Mutating a minibinder against a HIT family protein

Target, a HIT family protein from Bacillota: MEKGCVFCQIANHMAPAQIIYEDEEVVCFLDHDPINVGHVLIVPVKHYLDVDELPESTACAMMRLSARVAGVVKAIFHPDGYSIMQDGGVFNDIGHYHMHVFPRYVGDGFHWAYRDDVLEYSASDTAAQIRSALKGYENAPKM

Starting binder, 74 residues: MRFRVYLLMKSGREVPKGEVEADSVREAAEELKENMFAERVEIEDDGDGRWIAYFYFEGDDEPFVTHVFERIDQ

The two are predicted to dock like this:
Amino acid sequence: MEKGCVFCQIANHMAPAQIIYEDEEVVCFLDHDPINVGHVLIVPVKHYLDVDELPESTACAMMRLSARVAGVVKAIFHPDGYSIMQDGGVFNDIGHYHMHVFPRYVGDGFHWAYRDDVLEYSASDTAAQIRSALKGYENAPKM
Amino acid sequence: MRFRVYLLMKSGREVPKGEVEADSVREAAEELKENMFAERVEIEDDGDGRWIAYFYFEGDDEPFVTHVFERIDQ
Repeated sequence: MEKGCVFCQIANHMAPAQIIYEDEEVVCFLDHDPINVGHVLIVPVKHYLDVDELPESTACAMMRLSARVAGVVKAIFHPDGYSIMQDGGVFNDIGHYHMHVFPRYVGDGFHWAYRDDVLEYSASDTAAQIRSALKGYENAPKM
Repeated sequence: MRFRVYLLMKSGREVPKGEVEADSVREAAEELKENMFAERVEIEDDGDGRWIAYFYFEGDDEPFVTHVFERIDQ
């Protein structure tokens, strides 16, 4: 357990949270600052920083639970849709990997913001670069 | 008192969760119950400095989770 991490503390019941689900790999609890009522967080019990550090069993457990939660959210709240998302790098201000699952409604103010300017790039070169790098990629933990 | 806490799986496997310090196992289990917002906790003395705690949410006849508390101080 990482001492200064609030999500580690919540996952081990050392800090308060509205716990929804727990097993040996993942904990699910309400987001305390929800986008919409029913917004949850799914976190690994162990302190992983980013998606590519997750063991396969943990990644599967998280994705499987997110699908179950999305189904439950639809049945309870009858939303127009839902979102499942995660942020990495500087956009993860907690530093403990977590996945958001929340109901969505037309006009709820949550949306993609698009650029006003034209992005200059080659789609074929970008795709080739990523494709080539995936061939060499190993699923190893990152710091 | 210091306790090591485990998640008790239905298979009987114990998964480490952490450690808690409290004046009694009751107080330790109540702290976890309060942090998870559970309604009540039932504690069973398992002998040899170990206890089994069953955590329940309101209206449930089955425990949500079960923990083992193991006293580890001298």

The site lay near the target's N terminus. It ran from helical A11 and N12, through a loop spanning H13 to I19 and a strand of I20, Y21 and E22, to the loop residues D23 and E24, with M1 and V45 nearby. All structures and binding outcomes here were computed, and none was measured.

The starting binder met the target's acidic E22 to E24 stretch with L7 and M9 on strand 1 and R13, V15 and K17 on strand 2. Its L32, N35 and M36 on helix 1, with the adjoining F37, faced the target's H13 to I19 loop, while its F64 and V65 on strand 5 lay along target residues I19 to E22. Each step mutated the template, meaning the best design so far.

Step 1 was F37D. According to the prediction, this variant bound far worse than the template. The binder's F37, in a loop, had rested on target P16, A17 and Q18, and with aspartate the complex could not be modelled confidently. A small, charged side chain was probably a poor substitute for a broad nonpolar ring.

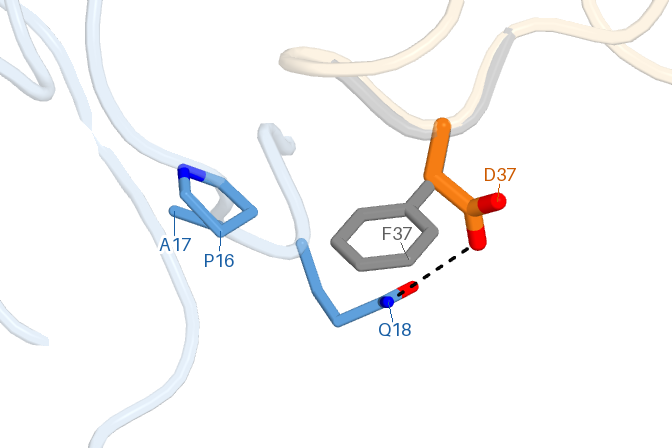
F37D beside target P16, A17 and Q18, with the old side chain gray, the new one orange and target residues blue. Here and below, any dashes link polar atoms that lie close in one sampled model; only those that persist from model to model count as bonds in the text.

Step 2 set K17R+L32M against the template, and its predicted binding was far superior. The binder's K17 had formed a salt bridge with target E22 and a hydrogen bond to the backbone of target A11. Arginine kept the bridge, bonded instead to the backbone of target D23 and packed against target V45. At binder position 32, methionine lay on target H13 as leucine had. Arginine's longer reach and extra hydrogen bond donors offered an explanation, but this step could not divide the credit. Both mutations entered the template.

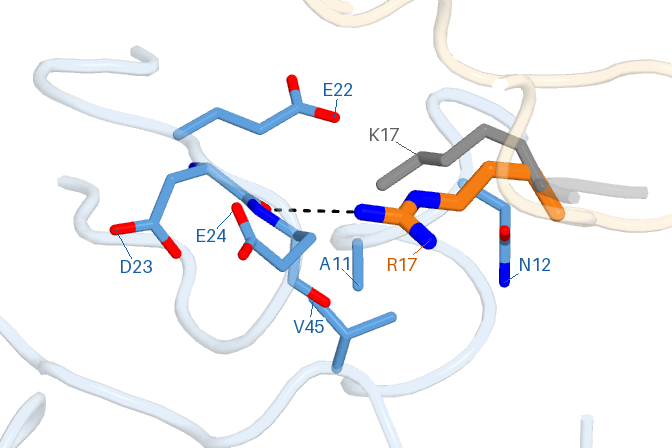
K17R among target A11, E22, D23 and V45.

Step 3 made N35W, with which the binder was expected to bind far less avidly. On helix 1, the binder's N35 had hydrogen bonded to the backbone of target H13, packed against target H13, A15 and P16, and made a main-chain hydrogen bond with target A17. Tryptophan left the binding mode uncertain, presumably because it could not reproduce this close polar fit.

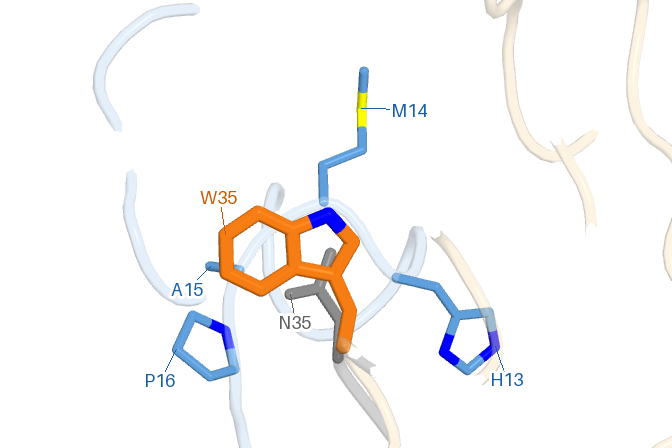
N35W next to target H13, A15 and P16.

Step 4 tested E19V+V20G, and the computed verdict was a loss. Both binder residues, on strand 2, had only grazed target M14, and neither replacement kept a steady contact. Such faint contacts explained little, although glycine may have loosened the strand.

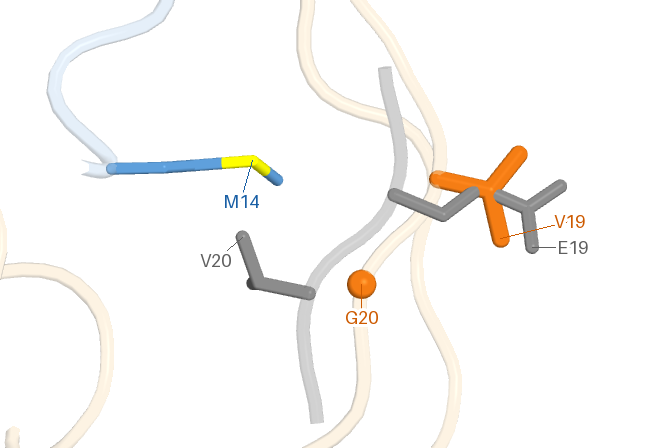
E19V+V20G near target M14.

Step 5 was N35T, which according to the prediction bound far worse than the template. No reliable binding arrangement emerged. Threonine is small and polar, but it branches early and lacks an amide, so it probably could not reach the backbone of target H13 as asparagine had.

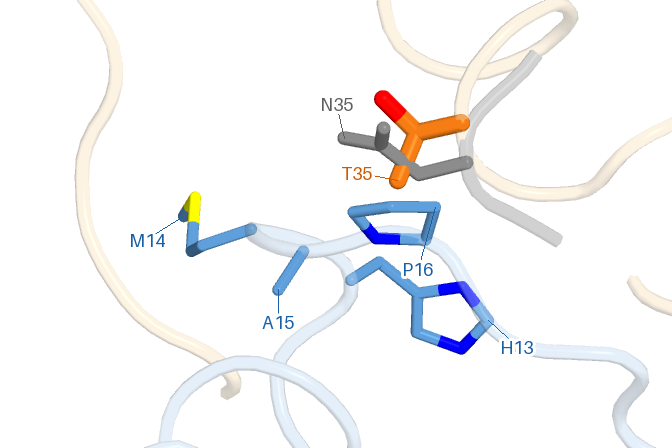
N35T alongside target residues H13 to P16.

Step 6 compared M9F+N35D with the template, and modelled binding was far inferior. The binder's M9 had packed against target E24, and its N35 had held the target's H13 loop, but the variant had no convincing placement. Aspartate has asparagine's shape without its hydrogen bond donor, and phenylalanine is stiffer than methionine. Either could have been responsible.

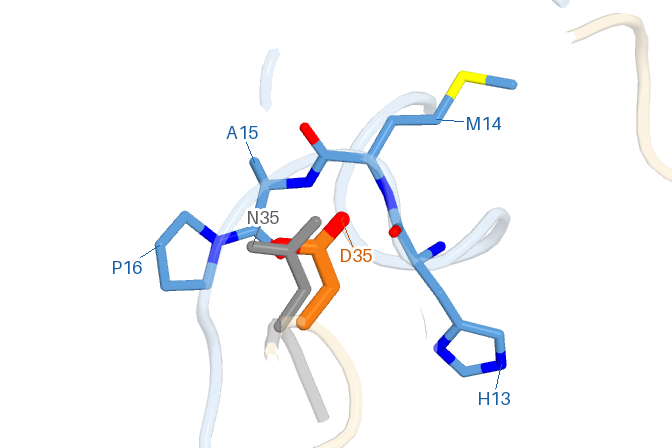
N35D with target residues H13 to P16, the variant laid onto the earlier design's pose.

Step 7 introduced M36N+F37V, and the binder was predicted to hold the target far more weakly. The binder's M36 had touched target H13 and I19, beside the patch covered by its F37. The variant could not be positioned with confidence. Both mutations removed nonpolar surface, a plausible cause, though their shares were unknown.

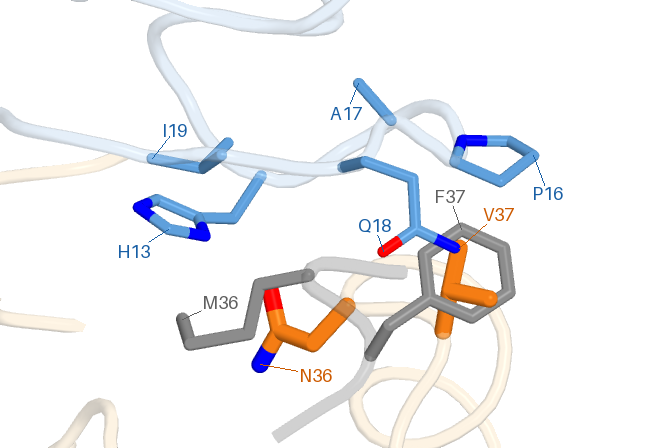
M36N+F37V facing target H13 and P16 to I19.

Step 8 tested E19S, and the predicted result was a loss. Serine on the binder's strand 2 brushed target M14 just as glutamate had, so the contacts gave no explanation. With step 4, this hinted that glutamate contributed something else, perhaps through its charge or the binder's own fold.

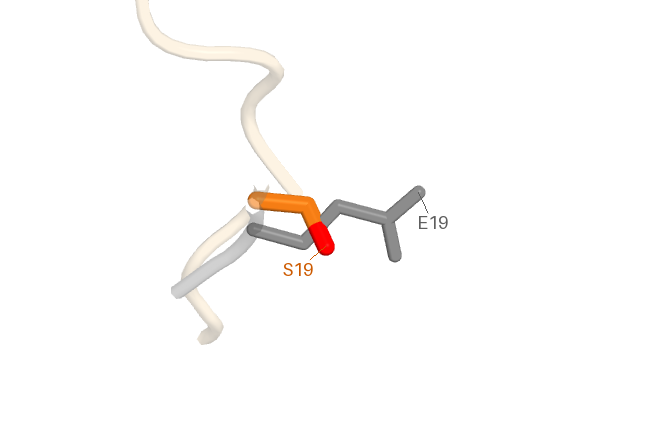
E19S, with no target residue close enough to be drawn.

Step 9 was M32V, and the prediction had it binding worse than the template. Valine still touched target H13, and the binder's H67 now packed there too. Elsewhere, contacts the template had made between binder L7 and target E24, and binder F64 and target E22, disappeared. The shorter side chain may have shifted how the binder sat, and branching near the backbone also suits a helix poorly.

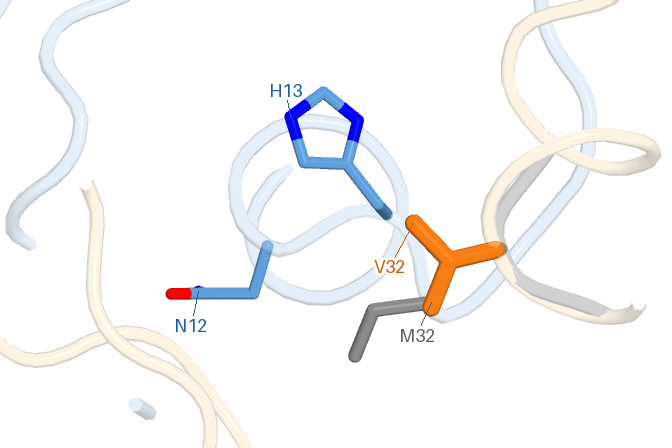
M32V beside target N12 and H13.

Step 10 set M9F alone against the template, and its computed binding was far inferior. Where the binder's methionine had lain against target E24, phenylalanine yielded no dependable complex, perhaps because a rigid ring could not adapt to the space. This mutation was enough to account for step 6, leaving the effect of N35D unresolved.

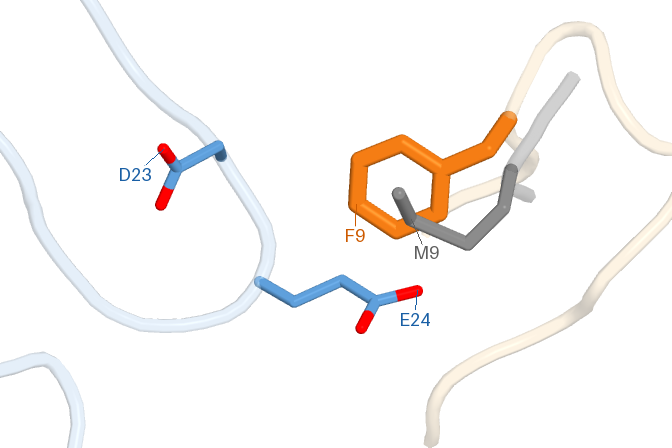
M9F next to target D23 and E24.

Step 11 made N35Q, with which the binder was expected to bind far less avidly. Glutamine kept the amide and added just one methylene, yet the model found no clear way to seat the binder. Alongside tryptophan and threonine, this suggested that the target's H13 loop required both the chemistry and the length of asparagine.

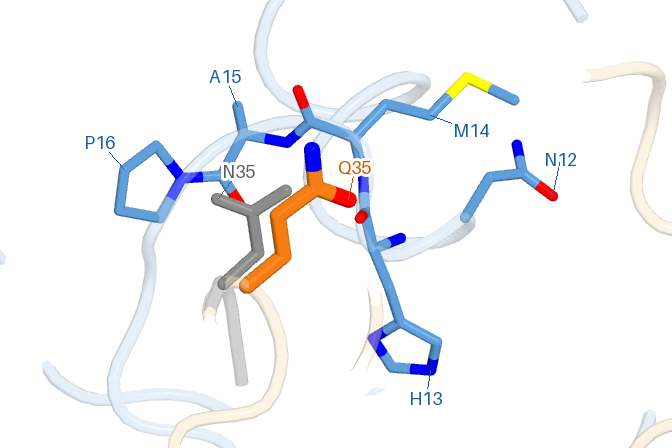
N35Q with target residues N12 to P16, the variant laid onto the earlier design's pose.

Step 12 tested G18A, and the computed verdict was a gain. Glycine on the binder's strand 2 had hardly reached target N12, whereas alanine packed against it. The added methyl probably filled a small gap and may also have steadied the strand. G18A joined the template.

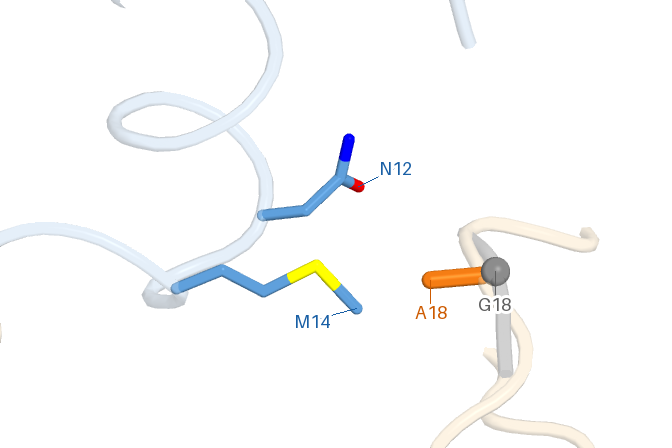
G18A near target N12 and M14.

Step 13 was F57L, which according to the prediction bound far worse than the template. The binder's F57, in a loop, had only skimmed target I19, and leucine made no lasting contact. Binder H67 gained packing on target H13, but binder M36 lost target I19, and binder F64 lost target Y21 and E22. The ring may therefore have been bracing other interface side chains.

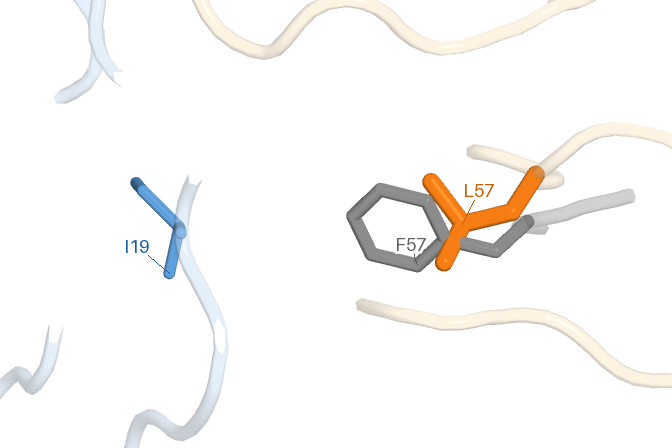
F57L near target I19.

Step 14 compared M9L+R17F with the template, and predicted binding was far inferior. No trustworthy complex was obtained. Phenylalanine at binder position 17 could supply neither the salt bridge to target E22 nor the hydrogen bond to target D23. That was a likely cause, but leucine also replaced the methionine facing target E24, so the effects were inseparable.

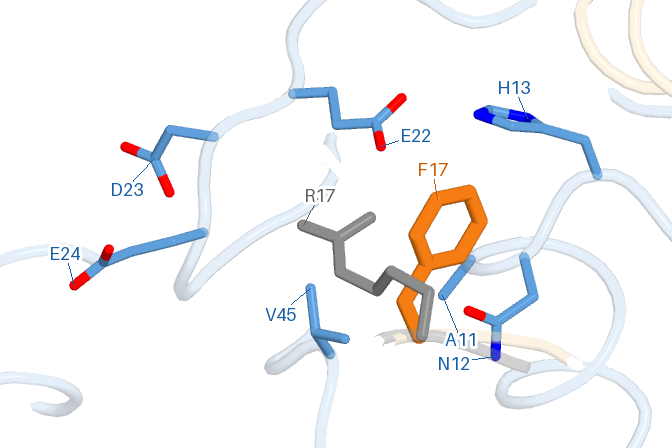
R17F among target E22, D23 and V45, the variant laid onto the earlier design's pose.

Step 15 made M9Q, and the binder was expected to bind less avidly. Glutamine on the binder's strand 1 traded methionine's packing on target E24 for a hydrogen bond. An exposed hydrogen bond competes with water and may not have repaid the lost packing. Given the larger loss with phenylalanine, the position seemed to prefer a chain both flexible and nonpolar.

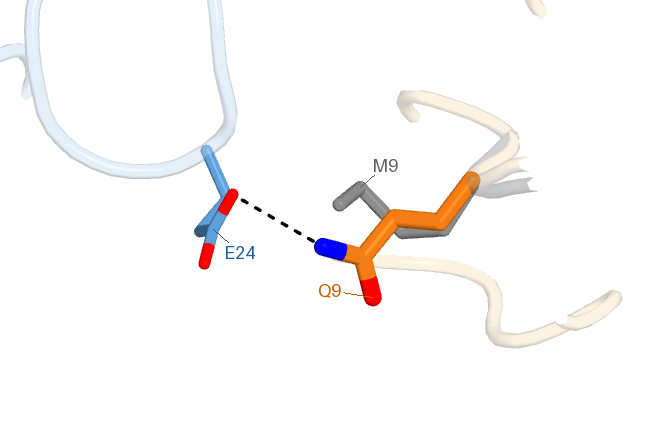
M9Q beside target E24.

Step 16 tested R17K, and the modelled result was a loss. Lysine kept the salt bridge to target E22 but gave up target D23 and V45, returning to the backbone of target A11 and packing on target N12. Binder N35 also gained contact with target M14. This reversal isolated a benefit from arginine, apparently beyond its charge, while leaving the contribution of L32M unknown.

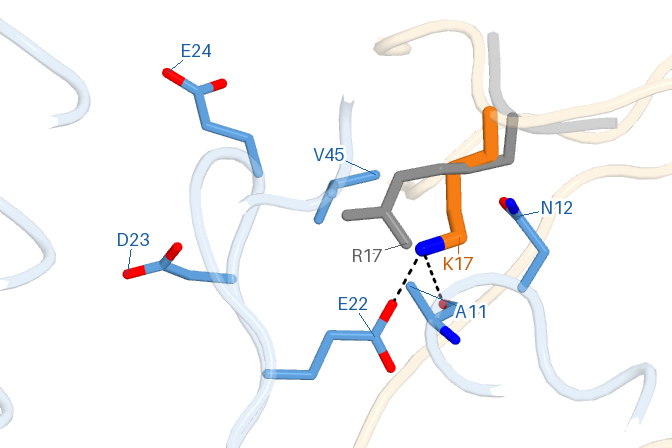
R17K among target A11, N12, E22, D23 and V45.

Step 17 was H67L, and according to the prediction it bound better than the template. On the binder's strand 5, histidine had lightly touched target H13 and E22, while leucine grazed only H13. Binder M36 lost its packing on target I19, and binder V65 its packing on target E22. The contacts did not explain the gain, though leucine may have packed better within the binder. H67L was kept.

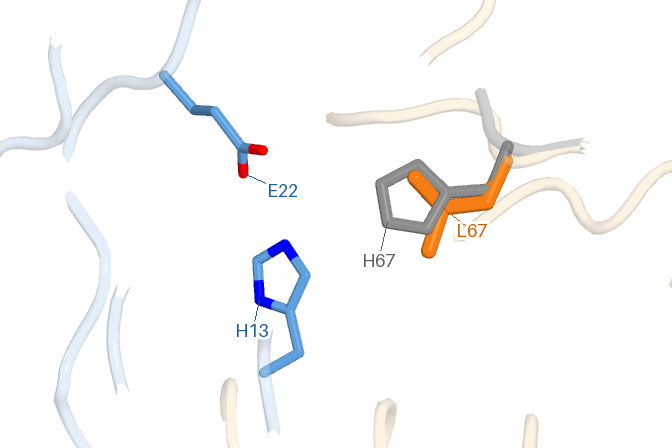
H67L near target H13 and E22.

The best design overall carried K17R+G18A+L32M+H67L. Its interface was modelled with confidence, and it was predicted to bind far better than the starting binder.

Final binder: MRFRVYLLMKSGREVPRAEVEADSVREAAEEMKENMFAERVEIEDDGDGRWIAYFYFEGDDEPFVTLVFERIDQ

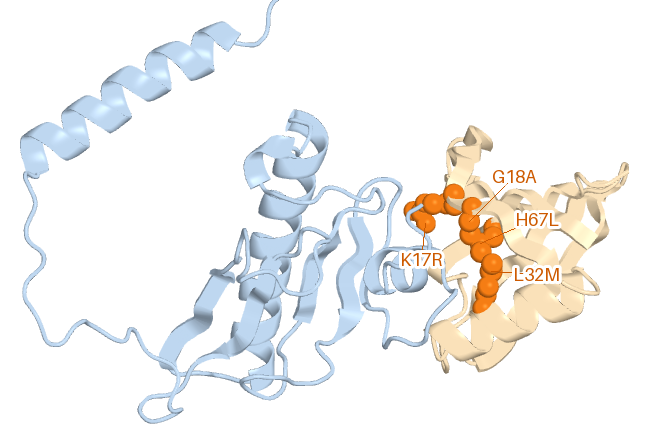
The final complex, with the target pale blue, the binder pale orange and side chains that differ from the start as orange spheres.

For the target's H13 to I19 loop, the predictions favored asparagine at binder position 35 to bond with the backbone, phenylalanine at 37 to cover the proline and its neighbors, and a long nonpolar chain at 32. For the target's acidic stretch, they favored arginine at binder position 17 and methionine at 9. The binder's L7, R13 and V15 also met that stretch, R13 through a salt bridge, and its F64 covered the target's strand, but these four were never varied. Around the edges, the predictions preferred a binder with alanine at 18, glutamate at 19, phenylalanine at 57 and leucine at 67. They argued against reshaping the binder's N35, shrinking its nonpolar residues around the target's loop, putting a ring or a polar group at its position 9, and assuming that a residue with little target contact was free to change.